# Tuning a minibinder against an Aquimarina TonB domain

We begin with a helical minibinder of 77 residues that has no settled place on its target: the prediction cannot say with confidence how it sits. That target is a TonB C-terminal domain-containing protein from Aquimarina. Every structure and binding effect here is computed, and none is measured.

The target sequence: MQKTFLFTIVCVIINFTGNSQVHEEQEILLIKPTKKEQVYNNDMVDEKAIFKGGDSKLFKFYKNNSKFKIKDFEIPNKSTYFKLYIDCDGNVYSHKIIKSISVNHDKEVEKLVSLMPKWKPAKNNNKLVKVVLIDYITFQ

The starting binder: SREEEREILESLLESIRRAKKRGENSRRSIEKLAILIAYELGAEDAAEALGVTEEGVPKITLDDLEEHMIRSLEEVA

Every swap is in the binder, and each variant is built on and compared with the best design so far, which we call the reference.

## Glu10Asp and Glu14Phe

If we make Glu10Asp and Glu14Phe, the binder is predicted to bind better. A defined pose appears, with Phe14 on helix 1 resting against the target's Met44, while Asp10 finds no lasting partner. An aromatic ring suits a greasy methionine, so Phe14 is the likelier contributor, though the swaps come together. This becomes the reference.

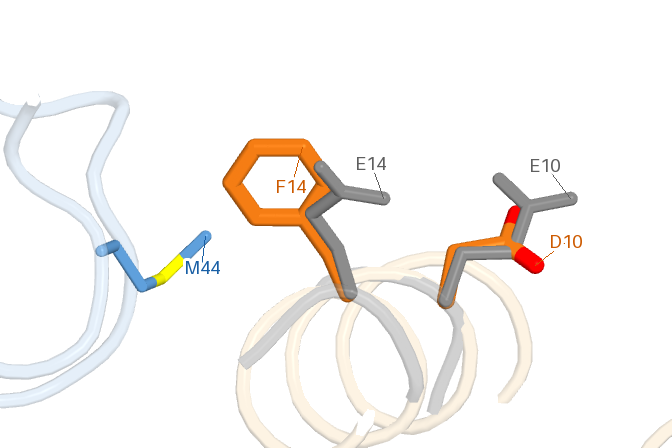
Glu14Phe and Glu10Asp with target Met44, the old binder overlaid on the new pose; old side chains are gray, new ones orange and target residues blue. These views use one predicted model apiece and draw its polar contacts as dashes; only those that persist from model to model count as bonds in the text.

## Glu7Arg and Tyr39Asp

Following Glu7Arg and Tyr39Asp, predicted binding is weaker. Position 7 has no stable contact either way. Tyr39, on helix 2, hydrogen-bonds to the target's Lys83 and lies against Ile98 and Ile134; aspartate offers only a salt bridge to Lys83. The binder shifts, and its Arg28 and Ile35 lose contacts, perhaps costing more than the charge pair returns. We keep the reference.

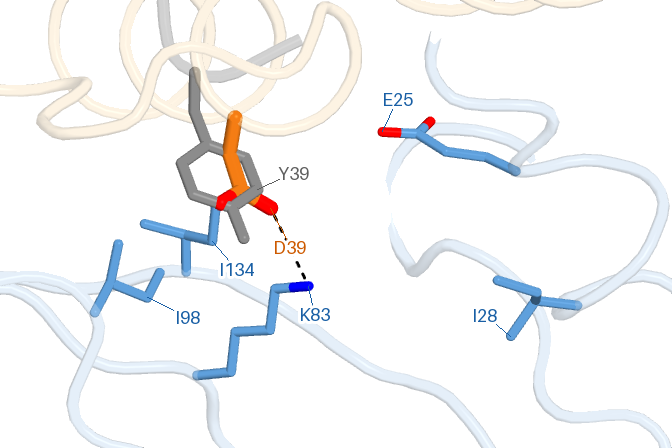
Tyr39Asp with target Lys83, Ile98 and Ile134.

## Arg18Asn and Arg22Gln

The model suggests that Arg18Asn with Arg22Gln greatly loosens binding. In the reference, both helix 1 arginines hydrogen-bond to the backbone of target Val45, and Arg18 pairs with target Asp46. The shorter, neutral amides probably cannot replace that grip. No reliable pose remains, and we drop both swaps.

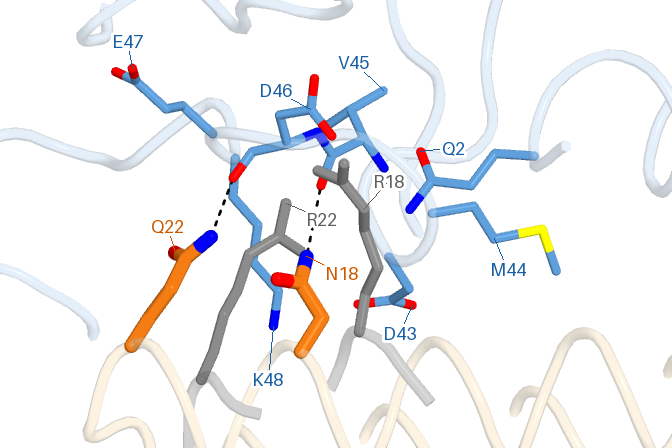
Arg22Gln and Arg18Asn with target Val45, Asp46 and Lys48.

## Arg27Met and Glu40Gln

The Arg27Met, Glu40Gln variant is predicted to bind far less tightly. On helix 2, Arg27 leans on the target's Phe73, and Glu40 only grazes its Leu29. Methionine may lose an attraction between positive charge and aromatic ring, but the variant's placement is too uncertain to tell. The reference stands.

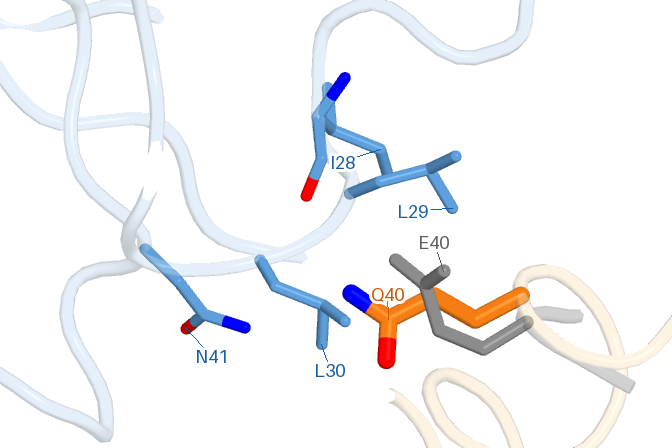
Glu40Gln with target Leu29 and Leu30, the variant overlaid on the earlier pose.

## Glu7Met and Leu41Ala

With Glu7Met and Leu41Ala, predicted binding suffers. Glu7 has no regular partner, whereas Leu41, on helix 2, makes hydrophobic contact with the target's Ile13. Trimming it to a methyl group plausibly removes that support. The pose becomes uncertain, and neither swap stays.

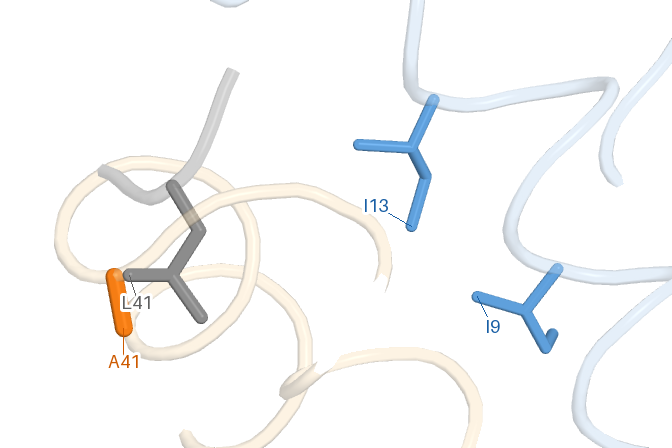
Leu41Ala with target Ile9 and Ile13.

## Glu7Asp, Arg27Tyr and Lys32Gln

Under Glu7Asp, Arg27Tyr and Lys32Gln, the modelled interaction is strongly disfavoured. Lys32, on helix 2, bridges the target's Asp55 and Asp135, and neutral glutamine cannot form salt bridges. That is a natural suspect, but we also replace the arginine beside target Phe73. The model finds no dependable placement, so we keep the reference.

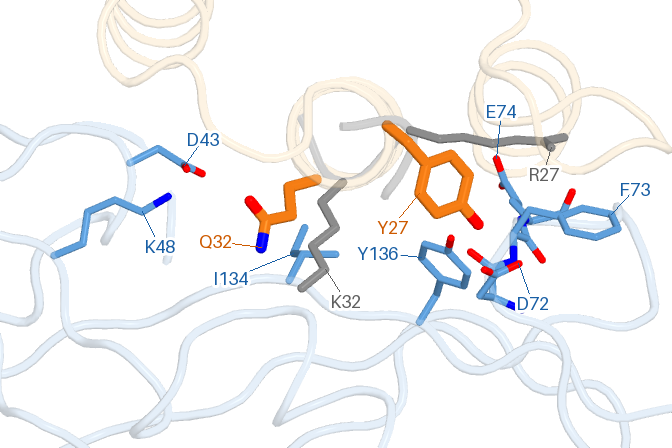
Lys32Gln and Arg27Tyr with target Phe73, Ile134 and Tyr136, the variant overlaid on the earlier pose.

## Phe14Ile and Glu40Leu

If we introduce Phe14Ile and Glu40Leu, the binder is expected to bind far worse. The ring against target Met44 gives way to a branched side chain, and the glutamate skimming target Leu29 turns hydrophobic. With the pose unresolved, we cannot tell which matters more. Both are discarded.

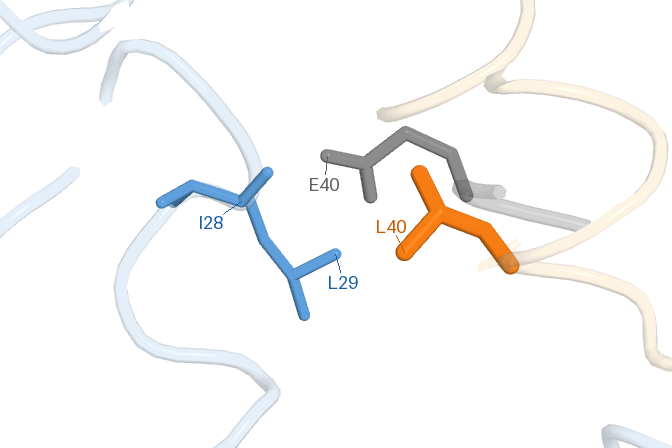
Glu40Leu with target Ile28 and Leu29, the variant overlaid on the earlier pose.

## Arg22His and Ser72Ala

Following Arg22His and Ser72Ala, computed binding is much weaker. Ser72, on helix 5, has no lasting contact with the target. Arg22 reaches the backbone of target Val45 despite the like charge of Lys48 nearby, and histidine may be too short for that job. The binder loses its defined position, and the reference holds.

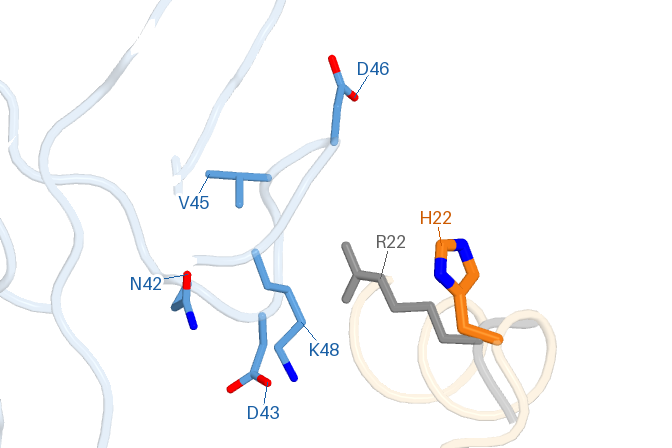
Arg22His with target Val45, Asp46 and Lys48, the variant overlaid on the earlier pose.

## Glu31Asn, Lys32Arg and Ala47Glu

The modelled complex suggests that Glu31Asn, Lys32Arg and Ala47Glu together greatly tighten binding. On helix 2, Glu31 hydrogen-bonds to the backbone of target Glu74, but at the price of putting like charges close together. Asn31 gives up both the bond and the repulsion while keeping a hydrogen bond to target Tyr136. Arg32 preserves the salt bridges to target Asp55 and Asp135.

On helix 3, Ala47 merely rests against target Tyr81. Glu47 hydrogen-bonds to that tyrosine and to the backbone of target Lys78 and Ser79, and pairs with Lys99. The binder also repositions. Better charge matching is a reasonable explanation, though no swap can claim the gain alone. This is our new reference.

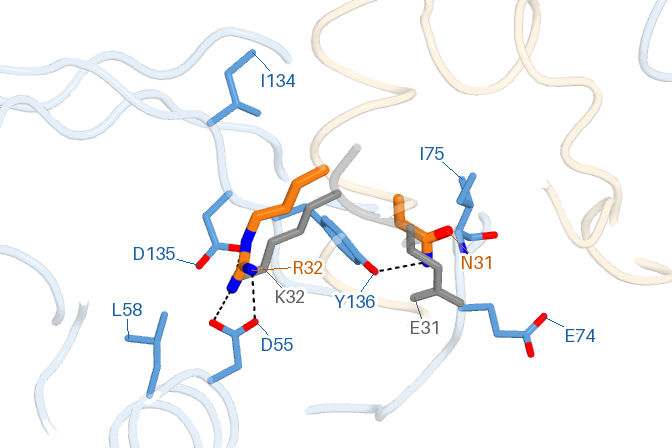
Lys32Arg and Glu31Asn with target Asp55, Glu74, Asp135 and Tyr136.

## Arg28Met and Ile60Met

The Arg28Met, Ile60Met variant is expected to bind far less tightly. Arg28, on helix 2, pairs with target Asp135, lies along Tyr136 and hydrogen-bonds to its backbone. Methionine can imitate the greasy stem but not the charged tip. The loop residue Ile60, which touches target Phe5, changes too, so the blame is uncertain. No convincing pose emerges, and we keep neither.

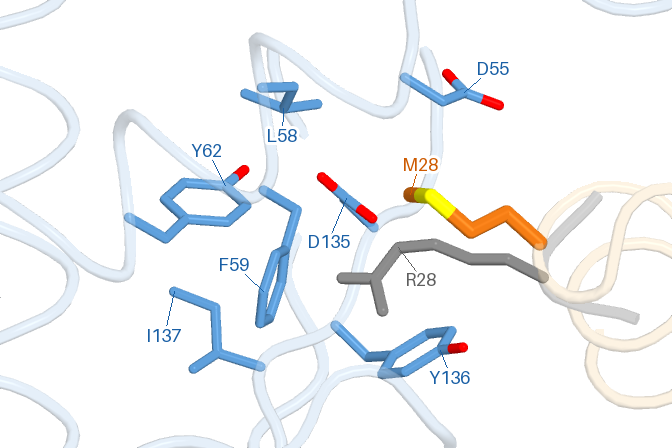
Arg28Met with target Asp55, Asp135 and Tyr136.

## Glu7Arg and Glu40Gln

As for Glu7Arg with Glu40Gln, predicted binding is essentially unaffected. Position 7 stays unengaged, and position 40 goes from brushing target Leu30 and Ile31 to brushing Leu29 and Asn41. Both look peripheral, which hints that their partner swaps mattered more in the earlier pairings. The reference is unchanged.

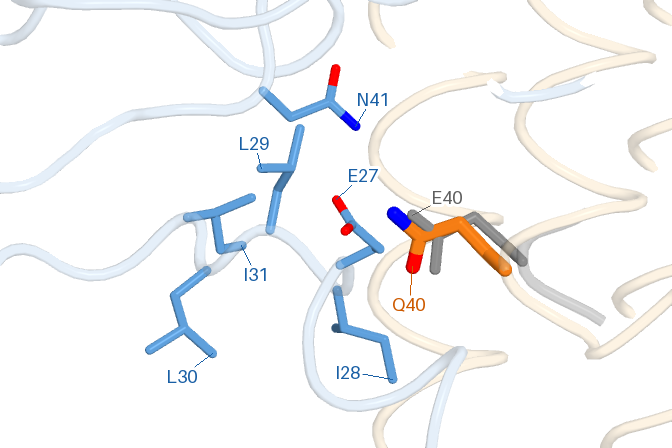
Glu40Gln with target Leu29, Leu30, Ile31 and Asn41.

## Arg32Lys and Ile60Phe

Under Arg32Lys and Ile60Phe, the computed interaction stays about the same. Although the pose shifts, lysine keeps the salt bridges to target Asp55 and Asp135, so either positive side chain seems to serve. Phe60 gives up target Phe5 at little apparent cost, pointing suspicion toward Arg28Met in its earlier pairing. We stay with the reference.

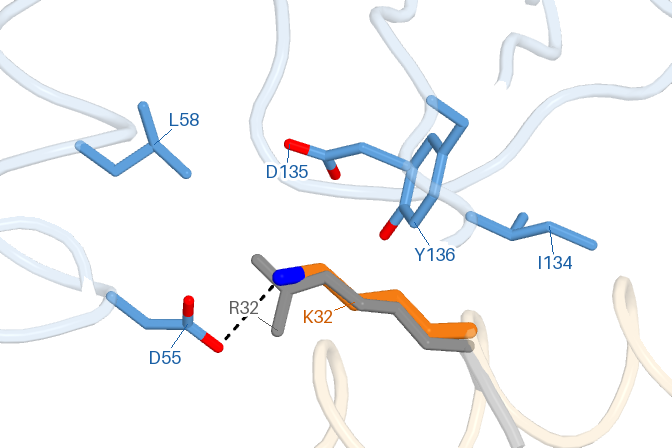
Arg32Lys with target Asp55, Asp135 and Tyr136.

## Ser15Trp and Leu41Ile

If we make Ser15Trp and Leu41Ile, the binder is predicted to bind worse. On helix 1, Ser15 touches target Asp43; the bulky tryptophan meets Met44 instead, and the binder's Ser11 loses that methionine. Ile41 no longer holds target Ile13. As with alanine, leucine's reach may be missed, though neither swap is tested alone. We decline both.

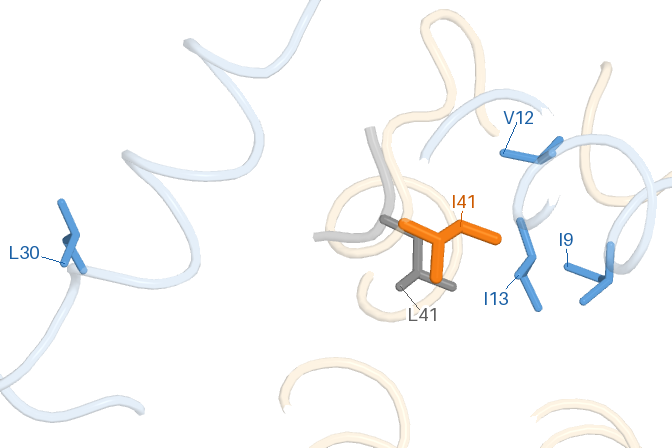
Leu41Ile with target Ile9, Val12 and Ile13.

## Arg22Lys and Leu50Asn

Following Arg22Lys and Leu50Asn, modelled binding is weaker. Lys22 hydrogen-bonds to the backbone of target Asp46 in place of Val45, and as the binder shifts, its Arg18 loses the salt bridge to Asp46. On helix 3, Asn50 gives up faint contacts with target Phe5 and Thr8. Charge alone may not suffice at position 22. The reference stands.

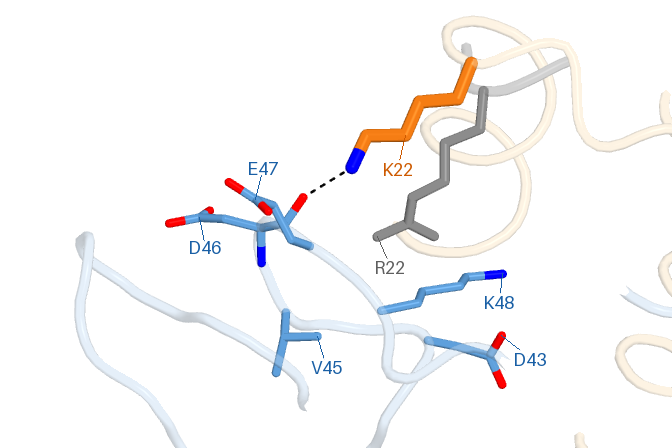
Arg22Lys with target Val45, Asp46 and Lys48.

## Arg32His and Asp45Tyr

The model suggests that Arg32His with Asp45Tyr greatly loosens binding. Arg32 pairs with target Asp55 and Asp135, and the loop residue Asp45 with target Lys99. Mostly neutral histidine and uncharged tyrosine are poor substitutes, so either swap could be responsible. The placement becomes unreliable, and both are dropped.

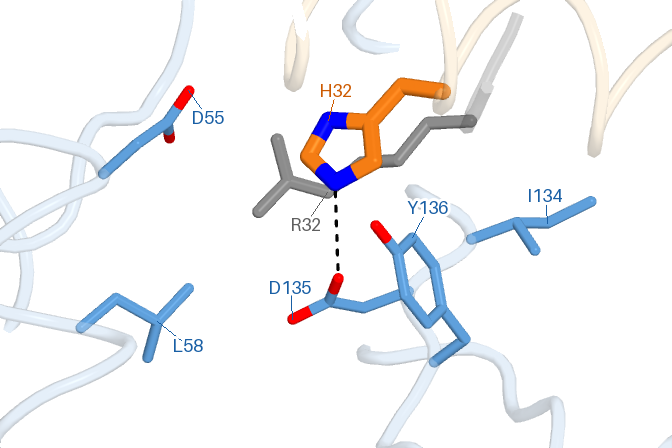
Arg32His with target Asp55, Asp135 and Tyr136.

## Arg28Asp and Glu48Asn

The Arg28Asp, Glu48Asn variant is predicted to bind far less tightly. Glu48, on helix 3, hardly meets target Thr8. The likelier cause is position 28, where a negative charge replaces the partner of target Asp135. As with methionine there, no trustworthy pose survives. We keep the reference.

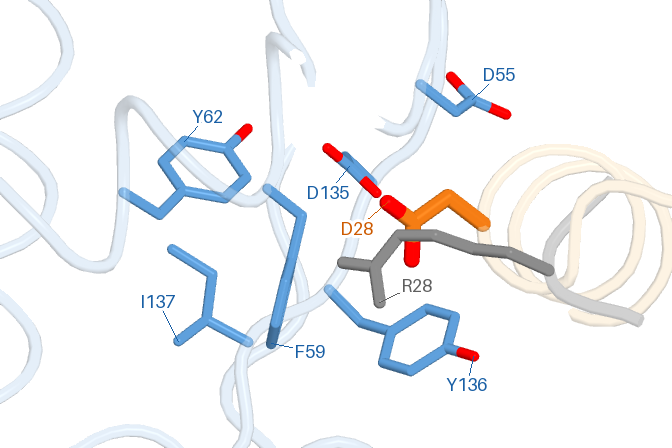
Arg28Asp with target Asp55, Asp135 and Tyr136, the variant overlaid on the earlier pose.

## Tyr39Asp and Glu40Gln

With Tyr39Asp and Glu40Gln, predicted binding improves. In this reference, Tyr39 lies against target Tyr81 and Ile98, with no hydrogen bond to Lys83. Asp39 gains a salt bridge to that lysine and still touches Ile98, while Gln40 has no lasting contact. The binder shifts, bringing its Ile35 against target Pro76 and its Asp45 against target Asn77 and Tyr81.

Why does Asp39 now appear in a gain, after appearing in a loss? Perhaps the tyrosine has less to give up in this pose, although the partner swap differs too. We carry both swaps into the new reference.

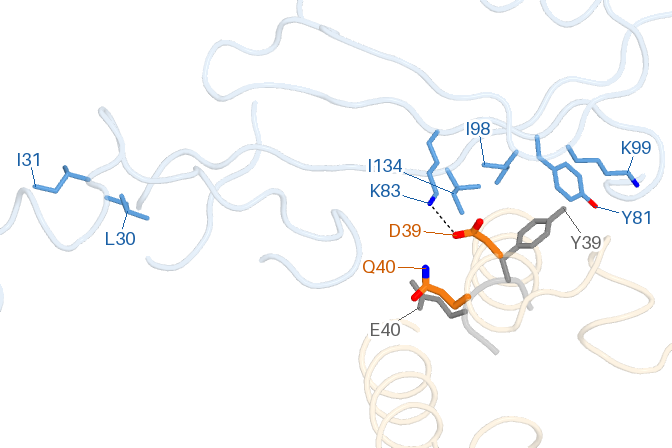
Tyr39Asp and Glu40Gln with target Tyr81, Lys83 and Ile98.

## Ser11Ala and Ala46Pro

Under Ser11Ala and Ala46Pro, the modelled interaction is strongly disfavoured. Ala11, on helix 1, sits closer against target Met44 than serine does. On helix 3, however, Ala46 hydrogen-bonds through its backbone to target Tyr81. Proline touches target Tyr81 and Lys99 but loses that bond, plausibly because it has no backbone NH. The pose shifts, the binder's Arg32, Ile35 and Asp39 shed contacts, and we keep the reference.

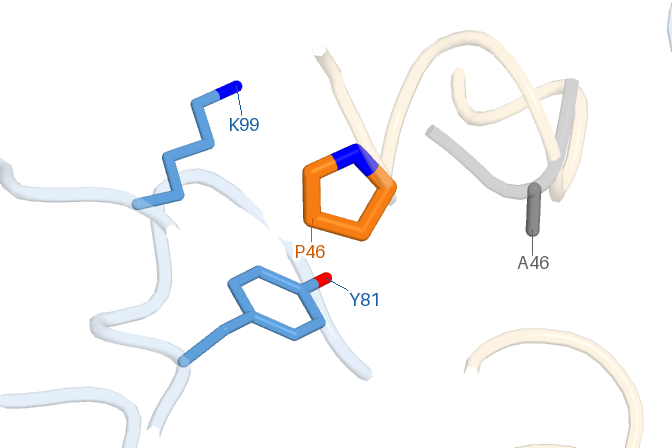
Ala46Pro with target Tyr81 and Lys99, the old binder overlaid on the new pose.

## Phe14Glu, Asp45Asn and Val52Ile

If we make Phe14Glu, Asp45Asn and Val52Ile, the binder is expected to bind worse. Glu14 still touches target Met44, so that contact does not require a ring, and loop position 52 stays unengaged. Asn45 loses the salt bridge to target Lys99 and the contacts with Asn77 and Tyr81, and the binder shifts. The missing charge is a plausible cause, though not an isolated one. The reference holds.

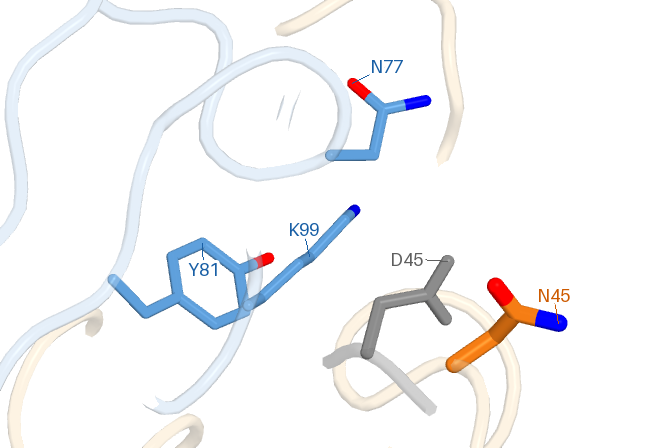
Asp45Asn with target Asn77, Tyr81 and Lys99.

## What this target wants

The best design overall carries Glu10Asp, Glu14Phe, Glu31Asn, Lys32Arg, Tyr39Asp, Glu40Gln and Ala47Glu. It has a confidently modelled interface and is predicted to bind far better than the start.

Its sequence: SREEEREILDSLLFSIRRAKKRGENSRRSINRLAILIADQLGAEDAEEALGVTEEGVPKITLDDLEEHMIRSLEEVA

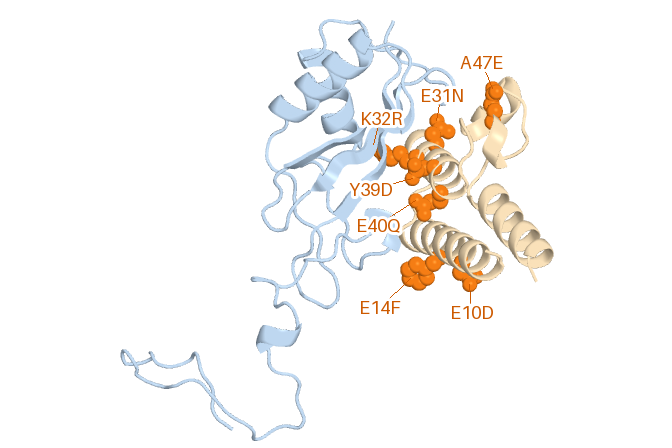
The whole final complex, with the target pale blue, the binder pale orange and side chains that differ from the start as orange spheres.

The predictions favour matched charges around a modest hydrophobic centre, though every lesson comes from combined swaps. On binder helix 1, they favour Phe14 against target Met44, with Arg18 and Arg22 gripping the backbone around target Val45 and Arg18 pairing with Asp46. On helix 2, they favour Arg28 for target Asp135, arginine or lysine at 32 for Asp55 and Asp135, and a neutral Asn31 beside target Tyr136. The binder's Ile35 supplies hydrophobic contact with target Pro76, Tyr81, Ile134 and Tyr136.

Toward the target's lysines, the predictions favour acids: Asp45 for Lys99 and, in the later background, Asp39 for Lys83. Binder Ala46 offers its backbone to target Tyr81, and Glu47 ends up hydrogen-bonded to target Asn77.

The models argue against removing the binder's positive charges at 18, 28 and 32, replacing Arg22, neutralising Asp45 or putting proline at 46. They also give reason for caution in changing Arg27 or Leu41, or placing an acid beside target Glu74.